Reading an antibody interface on a DUF5678 protein

The surface covered by this antibody Fv combines a helix bearing leucines, a phenylalanine and several glutamates with a loop and strand whose backbone is open to hydrogen bonding. It belongs to a DUF5678 domain-containing protein from the DPANN group of archaea. All structures and binding outcomes here are computed, not measured.

Target sequence: MEQSQELELLNGFEKDSAWFHEHINKLRGEGFTGRFVAIKGSKPIASGEKMDSVIKEIEKIGENPSFIFIEFVHPEGYTLIL

Starting antibody: VH: QVQLQESGPGLVKPSETLSLTCTVSGGSLFGNRFYWGWIRQPPGKGLEWIGSIDYSGTTYYNPSLKSRVTISVDTSKNQFSLKMNSMTAADTAVYYCARLFELPHESSDDFNELTVTYWGQGTLVTVSS VL: QSALTQPPSVSGAPGQRVAISCTGSSANIGAGYSVHWYQQLPRTAPKLLIYGNSARRSGVPDRFSGSQSGTSASLVITGLQPEDEADYFCQSWDSSLNALVFGTGTKVTVL

The two are predicted to dock like this:
Amino acid sequence: MEQSQELELLNGFEKDSAWFHEHINKLRGEGFTGRFVAIKGSKPIASGEKMDSVIKEIEKIGENPSFIFIEFVHPEGYTLIL
Amino acid sequence: QVQLQESGPGLVKPSETLSLTCTVSGGSLFGNRFYWGWIRQPPGKGLEWIGSIDYSGTTYYNPSLKSRVTISVDTSKNQFSLKMNSMTAADTAVYYCARLFELPHESSDDFNELTVTYWGQGTLVTVSS
Amino acid sequence: QSALTQPPSVSGAPGQRVAISCTGSSANIGAGYSVHWYQQLPRTAPKLLIYGNSARRSGVPDRFSGSQSGTSASLVITGLQPEDEADYFCQSWDSSLNALVFGTGTKVTVL
């Protein structure tokens, strides 16, 4: 039971990571550039400029931050600045 | 899909410093619970963890190697790097960059349970004059 | 130096069952740290098969299974296939070494 939830976490995070990678431009267009964004069910559920802020927002909506994928929406043209 | 690609010299002279870079594509270095690290495998032998770095920049090193090892991140290039000083013939190995994943625990203990979720292709580093 | 010991080799015919042991200590598996398993095909990088003692990574066939008891763990392959011929490594955390540790490796040969 408890081990079952832990075992699915990696598979879930990898799915959310793939979704994030595929949709980062959509997230930029929605105003998330430069923010950490929490993803659940292929949509943003919280965001913030710092990881701590996102964790607090996740808790406010009744979710457990330990089980939620969070990633930084880096600026477009990231590699071109180099 | 996350892909990891090592780059750096394949030959290093004894006593010199190894410098390797891992370029990450298909993902960001900033995901929670993901660590980025280096693992090596001497030819025909087992695997040895060198160290890792988390998204916040905190580094974790194998104590047997920590005096010679530095892992760093270049977020502008989506890369992380390994420097290992004072190379000897015993350091000849295939070097892998890796993404590790932290499994959750309820305990207040400080330990991290990490599993290696992606490996680079590996690069052979030979230490020879 | 090896905190996790594995048999050097095991073999079986196609369709058979093989088991690979991973023997640890009270500093690693016996302290409650999970065991993860990797397959390394010839001349390739390892890939994750089993994590958290028994969870299969997405895409890993259900003929691969992992278990843990006491200070030891086991990887079982049923319905052995020619493509399963590879080296297999266990991995855990060791609190006395303060390091991630890998097992000594097991070569599986398909007869």
């Amino acid at each position: 039971m408890e081990q079952s939830q832990e075992l699915e976490l990696l598979n879930g995070f990898e799915k959310d990571s793939a979704w994030f990678h595929e949709h980062i431009n959509k997230l930029r267009g929605e105003g998330f550039t430069g923010r950490f964004v929490a993803i659940k069910g292929s949509k943003p559920i919280a965001s913030g400029e710092k990881m701590d802020s996102v964790i607090k927002e996740i808790e406010k909506i009744g979710e457990n931050p330990s089980f939620i994928f969070i990633e930084f929406v880096h600026p477009e043209g990231y590699t071109l600045i180099l | 899909q996350v892909q990891l690609q090592e780059s750096g010299p394949g030959l290093v002279k004894p006593s010199e410093t190894l410098s390797l870079t891992c370029t990450v594509s298909g993902g960001s270095l900033f995901g929670n619970r993901f660590y980025w690290g280096w693992i090596r495998q001497p030819p025909g032998k087992g695997l040895e963890w060198i160290g890792s770095i988390d998204y916040s920049g905190t580094t974790y090193y194998n104590p047997s190697l920590k005096s010679r090892v530095t892992i760093s991140v270049d977020t502008s290039k989506n890369q992380f790097s390994l420097k290992m000083n004072s190379m000897t013939a015993a350091d000849t190995a295939v070097y892998y960059c890796a993404r590790l994943f932290e499994l959750p625990h309820e305990s207040s203990d400080d330990f991290n349970e990490l599993t290696v979720t992606y490996w680079g292709q590996g690069t052979l580093v030979t230490v020879s004059s | 130096q090896s905190a996790l010991t594995q048999p050097p080799s095991v073999s079986g015919a196609p369709g058979q069952r093989v088991a690979i042991s991973c023997t640890g200590s009270s500093a690693n598996i016996g302290a409650g740290y999970s065991v993860h398993w990797y397959q390394q095909l010839p001349r390739t990088a390892p890939k994750l098969l089993i994590y958290g003692n028994s969870a299969r990574r997405s895409g890993v066939p259900d003929r691969f299974s992992g278990s843990q008891s006491g200070t030891s763990a086991s990887l079982v392959i049923t319905g052995l296939q020619p493509e399963d011929e590879a080296d297999y490594f266990c991995q855990s955390w060791d609190s006395s070494l303060n390091a991630l540790v890998f097992g000594t490796g097991t070569k599986v040969t398909v007869l």

Numbering runs sequentially along each chain and follows no antibody scheme. At the start, heavy-chain CDR-H1 lies along the target's S66 to E71, while CDR-H3 and light-chain CDR-L2 cover the helix. Each design is made from the current lead, the best so far, and compared with it.

We begin with heavy-chain F101Y in CDR-H3, where phenylalanine rests against the target's L9, L10 and F13. The predicted consequence is weaker binding. The variant has no reliable placement on the target, so we can only infer that the added hydroxyl fits this nonpolar patch poorly.

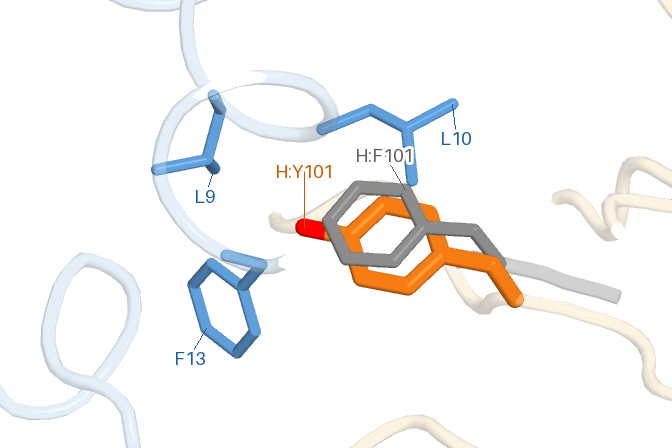
Heavy-chain F101Y beside target L9, L10 and F13, with the old side chain gray, the new one orange and target residues blue. Each close-up shows one of several predicted models, with close polar atoms joined by dashes; the text counts only contacts that most of the models share.

Heavy-chain P104G removes a CDR-H3 proline that leans on the target's L9. The interface is predicted to bind no differently. Glycine keeps no lasting contact, which suggests the proline's packing contributes little. The starting design remains the lead.

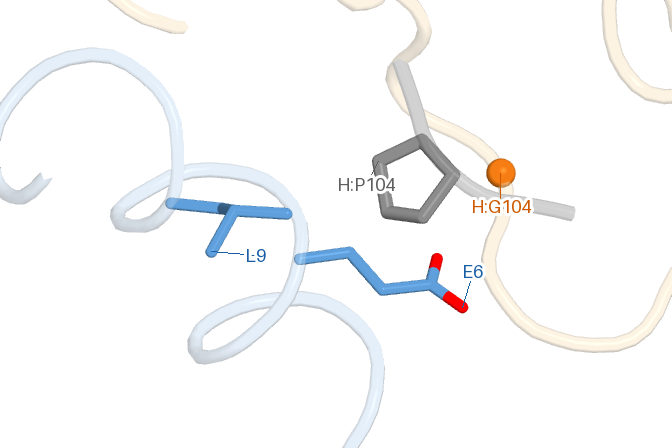
Heavy-chain P104G near target E6 and L9.

Heavy-chain F101V puts a short, branched side chain in place of the ring on target L9, L10 and F13. This variant is expected to bind far worse. Its position on the target is uncertain. Valine is nonpolar, but probably too short to span the patch.

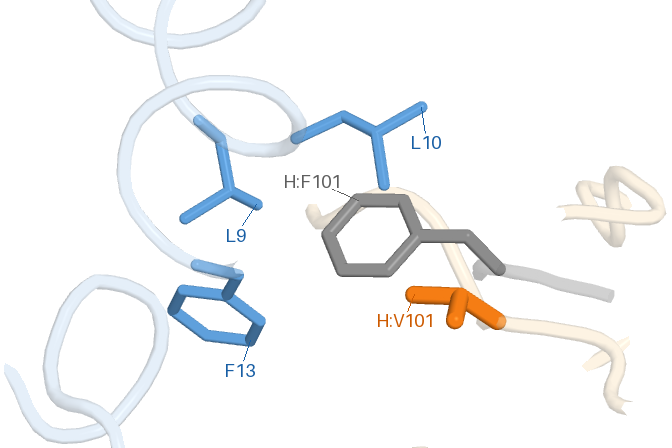
Heavy-chain F101V with target L9, L10 and F13.

Light-chain S54A, in CDR-L2, removes a hydroxyl that hydrogen bonds to the target's Q3. The predicted result is a wash, and the lead stays. Alanine just grazes target L7, while heavy-chain T75 gains a hydrogen bond to the backbone of target L80. The serine's bond may be worth little because water can replace it.

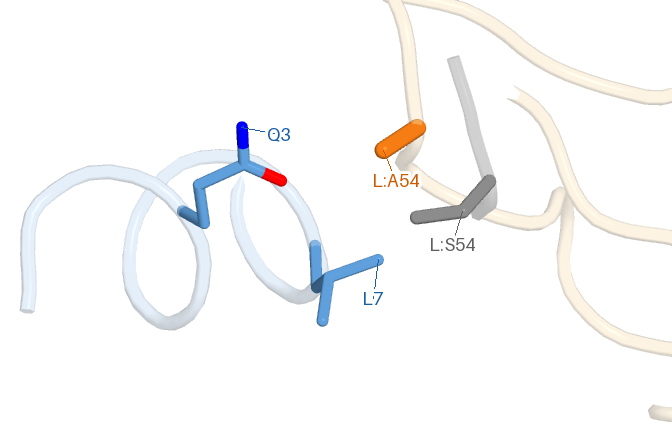
Light-chain S54A near target Q3 and L7.

Heavy-chain F101G deletes the side chain covering target L9, L10 and F13. Relative to the current lead, it is predicted to bind far worse. No dependable pose emerges. Glycine presumably leaves the patch uncovered and may also loosen the loop.

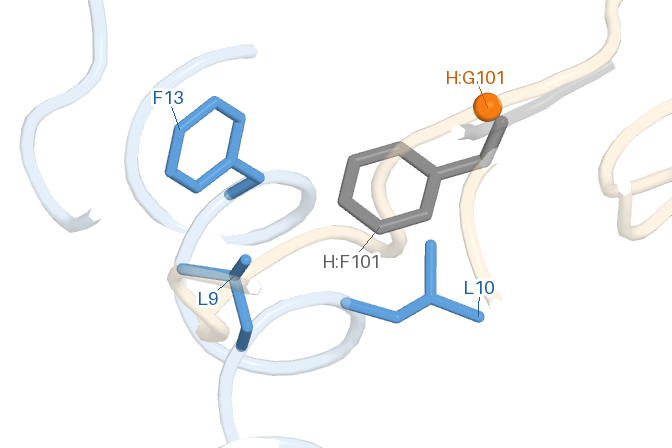
Heavy-chain F101G laid onto the lead's pose, with target L9, L10 and F13.

Light-chain Y51D changes a framework tyrosine that packs against target L7 and L10 and hydrogen bonds to the L7 backbone. Predicted binding improves, and this design becomes the lead. The local contacts do not explain why: aspartate gives up those interactions and sits near the like charge of target E6. Elsewhere, heavy-chain S28 gains a hydrogen bond to target S17, and heavy-chain F30 and F34 pack against target E71 and E14, respectively. Removing the bulky ring may let CDR-H1 settle more closely.

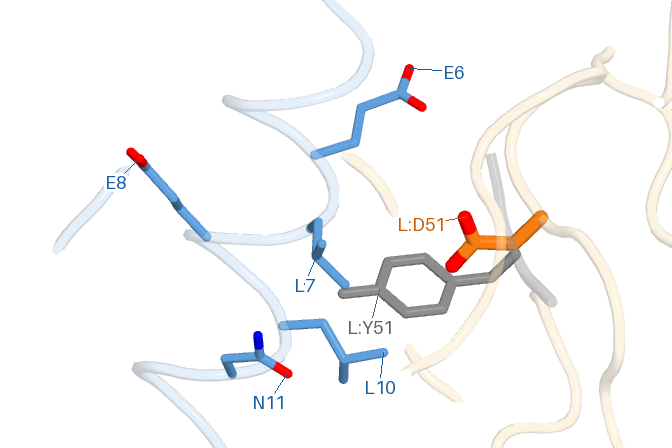
Light-chain Y51D beside target E6, L7, E8, L10 and N11.

The next design pairs heavy-chain F30M with heavy-chain Y118F. The CDR-H1 phenylalanine packs against target E71 and L80 and hydrogen bonds to E71 through its backbone; the CDR-H3 tyrosine has no regular contact. The interface is predicted to bind better, so both substitutions carry forward. Methionine keeps the E71 interactions but leaves L80, heavy-chain F118 stays off the target, and heavy-chain D74 now packs and hydrogen bonds with target T79. A flexible methionine may fit more easily, but neither substitution can be credited alone.

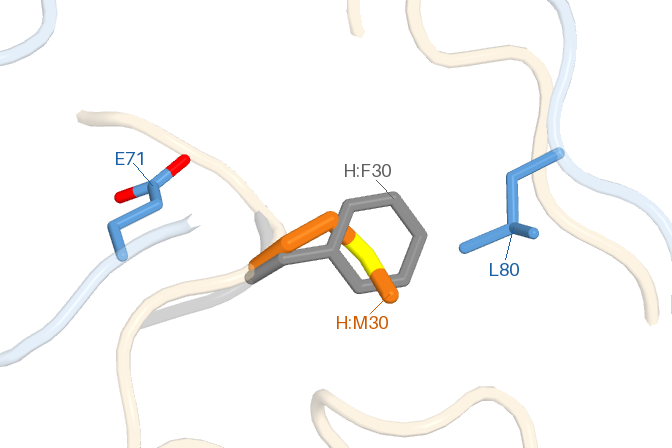
Heavy-chain F30M near target E71 and L80.

Heavy-chain G57F adds a ring in CDR-H2, where glycine only brushes the target's terminal L82. The variant is expected to bind far worse and is dropped. Phenylalanine does pack against L82, and light-chain S54 regains its bond to target Q3, so the contacts do not account for the loss. The loop may need a backbone shape that glycine adopts more easily.

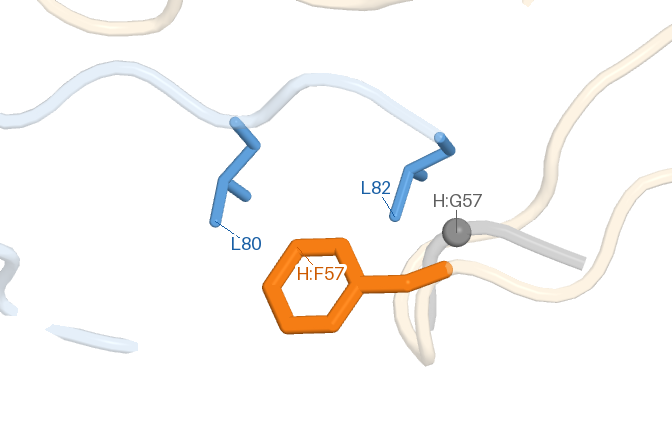
Heavy-chain G57F near target L80 and L82.

Heavy-chain R33N shortens a CDR-H1 arginine that lies against target F13 and hydrogen bonds to the backbone of target S66. The prediction is a large impairment, and the lead stands. The variant cannot be placed with confidence. Asparagine can donate hydrogen bonds, but likely lacks the reach to serve both sites.

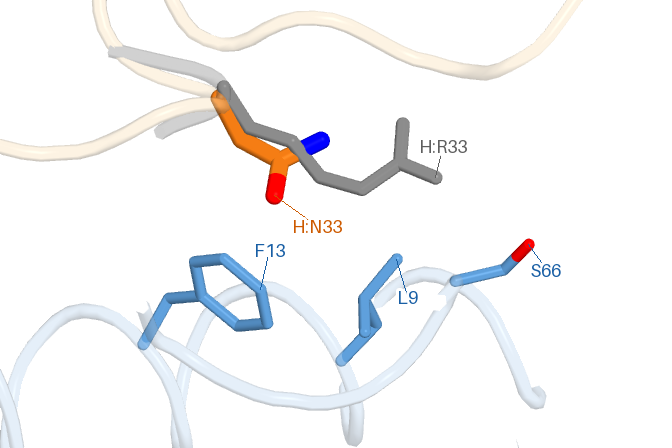
Heavy-chain R33N laid onto the lead's pose, with target L9, F13 and S66.

Next door, heavy-chain F34R replaces a ring packed against target F13, S17 and F69. Relative to the current lead, it is predicted to bind better, and it takes over as lead. Arginine still packs against F69, and adds a hydrogen bond to the target's I70 backbone and a salt bridge with E71. The pose shifts, moving heavy-chain S28 from target S17 and H21 to E71 and H74. Arginine seems to suit this spot because its nonpolar stem covers a ring while its charged tip finds polar partners.

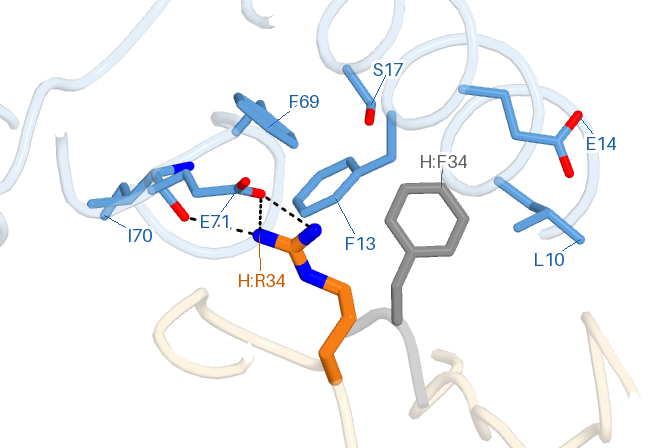
Heavy-chain F34R among target F13, E14, S17, F69, I70 and E71.

Heavy-chain Y55R and S107N come together. The CDR-H2 tyrosine packs against target F36 and M51, while the CDR-H3 serine has no settled contact. A large loss of binding is predicted, so neither is kept. The arginine retains only M51, and the asparagine finds no partner. CDR-H1 also rearranges: heavy-chain M30 loses its backbone pairing with target F72, and heavy-chain S28 its hydrogen bonds to target E71 and H74, though nearby glycines form others. Trading a ring for a charge on a nonpolar patch is a plausible cause, but is not tested alone.

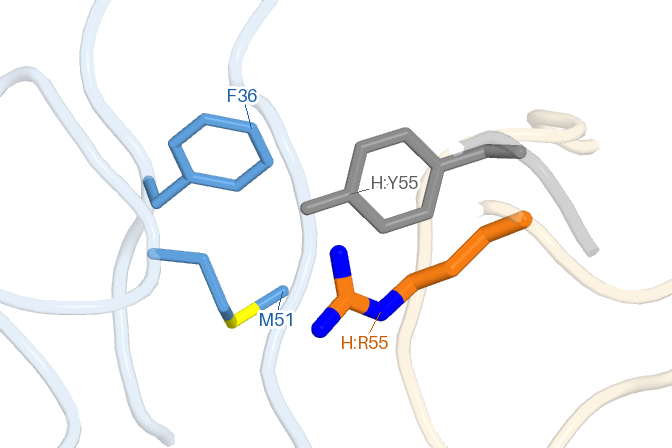
Heavy-chain Y55R with target F36 and M51.

Heavy-chain D109E and T117S are conservative substitutions in CDR-H3. The aspartate makes no consistent contact, and the threonine packs against target L10. Predicted binding is about the same, leaving the lead unchanged. Glutamate stays clear of the target, serine still meets L10, and the light-chain R56 backbone gains a hydrogen bond to target N11. The threonine's methyl group appears dispensable.

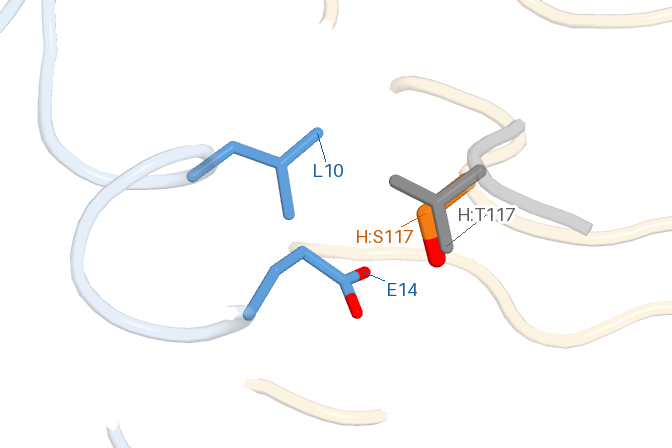
Heavy-chain T117S near target L10 and E14.

Heavy-chain F101L tries a larger aliphatic residue in place of the ring on target L9, L10 and F13. This variant is expected to bind worse and is set aside. Leucine reaches only F13, and the surrounding contacts reshuffle. Together with tyrosine, valine and glycine, it suggests that this position needs both the breadth of a ring and a wholly nonpolar surface.

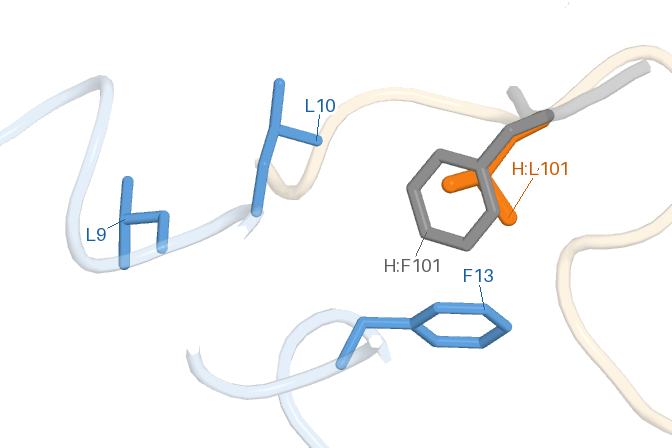
Heavy-chain F101L with target L9, L10 and F13.

Now consider heavy-chain G27E with heavy-chain E113I. The CDR-H1 glycine skims target H21, E71 and T79, and the CDR-H3 glutamate sits near the like charge of target E6. The computed outcome is a large impairment, and the lead holds. Isoleucine removes that charge pairing but makes no lasting contact, while the new glutamate grazes H21 and E71. The pose shifts, and despite some new contacts, the bonds from heavy-chain M30 to target F72 and heavy-chain S28 to target H74 disappear. An acid beside E71 may disturb the loop, though either substitution could be responsible.

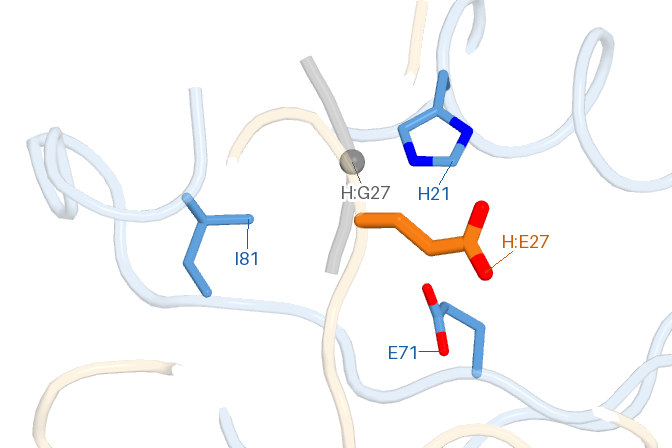
Heavy-chain G27E near target H21, E71 and I81.

Heavy-chain N32V is combined with heavy-chain D109T. The CDR-H1 asparagine nestles against target F13, M51 and I70, hydrogen bonds to the I68 and I70 backbone, and pairs its own backbone with I70; the aspartate has no stable partner. Relative to the current lead, the design is expected to bind far worse. It yields no trustworthy pose. Valine cannot make the amide's hydrogen bonds, making it the likelier cause, though the pair is not separated.

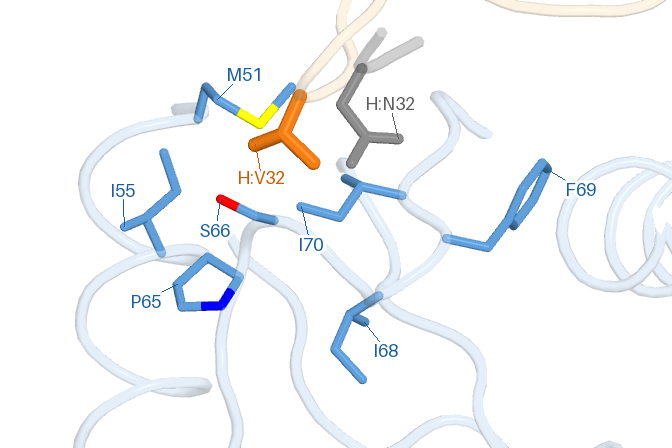
Heavy-chain N32V amid target M51, P65, S66, I68, F69 and I70.

Heavy-chain N32D changes the same asparagine, bonded to the backbone of target I68 and I70. It comes with light-chain A55F, at a CDR-L2 alanine touching target L7. Predicted binding falls sharply, and the lead stays. Again the placement is unresolved. Aspartate, like valine, has no side-chain hydrogen bond donor, and it brings charge into nonpolar surroundings. The new phenylalanine could also crowd L7.

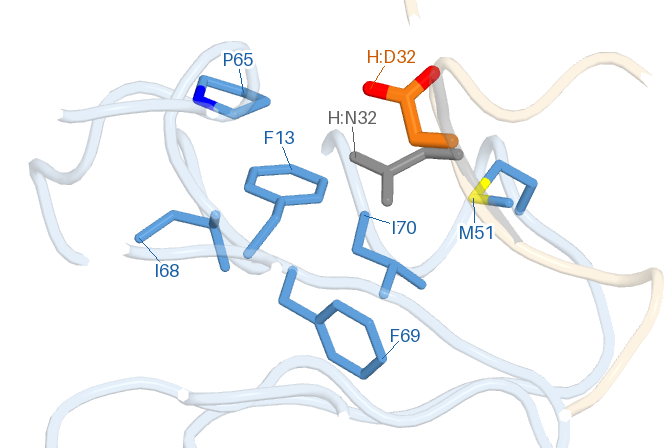
Heavy-chain N32D laid onto the lead's pose, with target F13, M51, I68, F69 and I70.

Heavy-chain R33L replaces the arginine that now packs against target L9, F13 and S66 and hydrogen bonds to the S66 backbone. The variant is predicted to bind far worse and is not kept. No convincing pose is found. Since neither leucine nor asparagine stands in for it, arginine's combination of length and a charged, hydrogen-bonding tip probably matters.

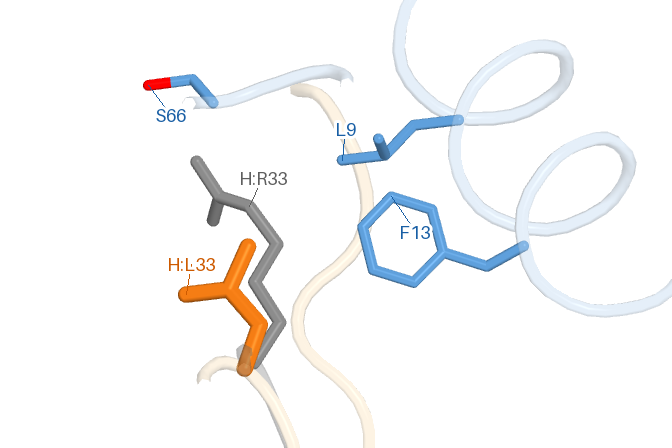
Heavy-chain R33L laid onto the lead's pose, with target L9, F13 and S66.

Heavy-chain M30N is paired with heavy-chain D109G. The methionine now packs against target F36 and F72 and pairs with the F72 backbone, while the aspartate remains unengaged. This design is expected to bind far worse. Asparagine keeps the same partners and glycine has none, so the contacts alone give no explanation. A polar amide may sit poorly against two rings, or glycine may make CDR-H3 too flexible.

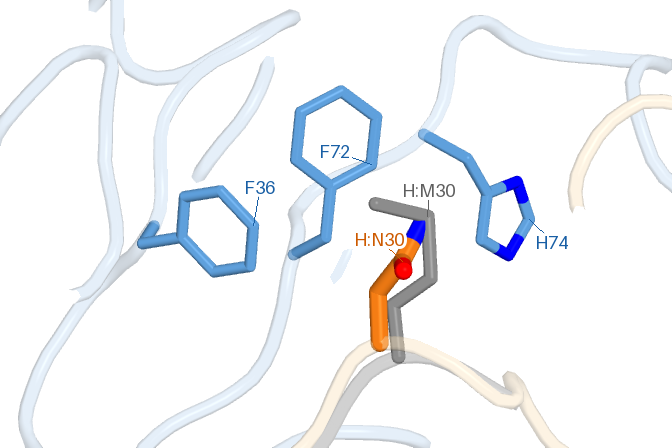
Heavy-chain M30N near target F36, F72 and H74.

The best design overall carries light-chain Y51D and heavy-chain F30M, F34R and Y118F. It is predicted to bind far better than the starting antibody, with a confidently modelled interface.

Final antibody: VH: QVQLQESGPGLVKPSETLSLTCTVSGGSLMGNRRYWGWIRQPPGKGLEWIGSIDYSGTTYYNPSLKSRVTISVDTSKNQFSLKMNSMTAADTAVYYCARLFELPHESSDDFNELTVTFWGQGTLVTVSS VL: QSALTQPPSVSGAPGQRVAISCTGSSANIGAGYSVHWYQQLPRTAPKLLIDGNSARRSGVPDRFSGSQSGTSASLVITGLQPEDEADYFCQSWDSSLNALVFGTGTKVTVL

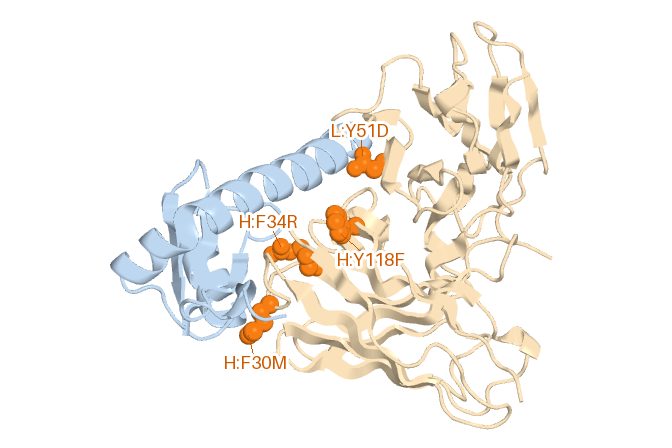
The final complex, with the target pale blue, the binder pale orange and side chains that differ from the start as orange spheres.

On the target's helix, the predictions favor phenylalanine at heavy-chain 101, spanning L9, L10 and F13. Along the loop and strand, they favor arginine at heavy-chain 33, reaching the S66 backbone, and at heavy-chain 34, meeting F69, I70 and E71. With less certainty, because the substitutions came in pairs, they favor an amide at heavy-chain 32 for the I68 and I70 backbone, and methionine at heavy-chain 30 and tyrosine at heavy-chain 55 for the patch formed by target F36, M51 and F72. Aspartate is preferred to tyrosine at light-chain 51, for unclear reasons, while heavy-chain 104 and 117 and light-chain 54 tolerate smaller residues.

The predictions argue against shrinking heavy-chain 101 or adding a hydroxyl to it, shortening heavy-chain 33, adding bulk at heavy-chain 57, and possibly placing an acid beside target E71. What they favor overall is nonpolar cover for the helix and a CDR-H1 that keeps its hydrogen bonds along the target's strand.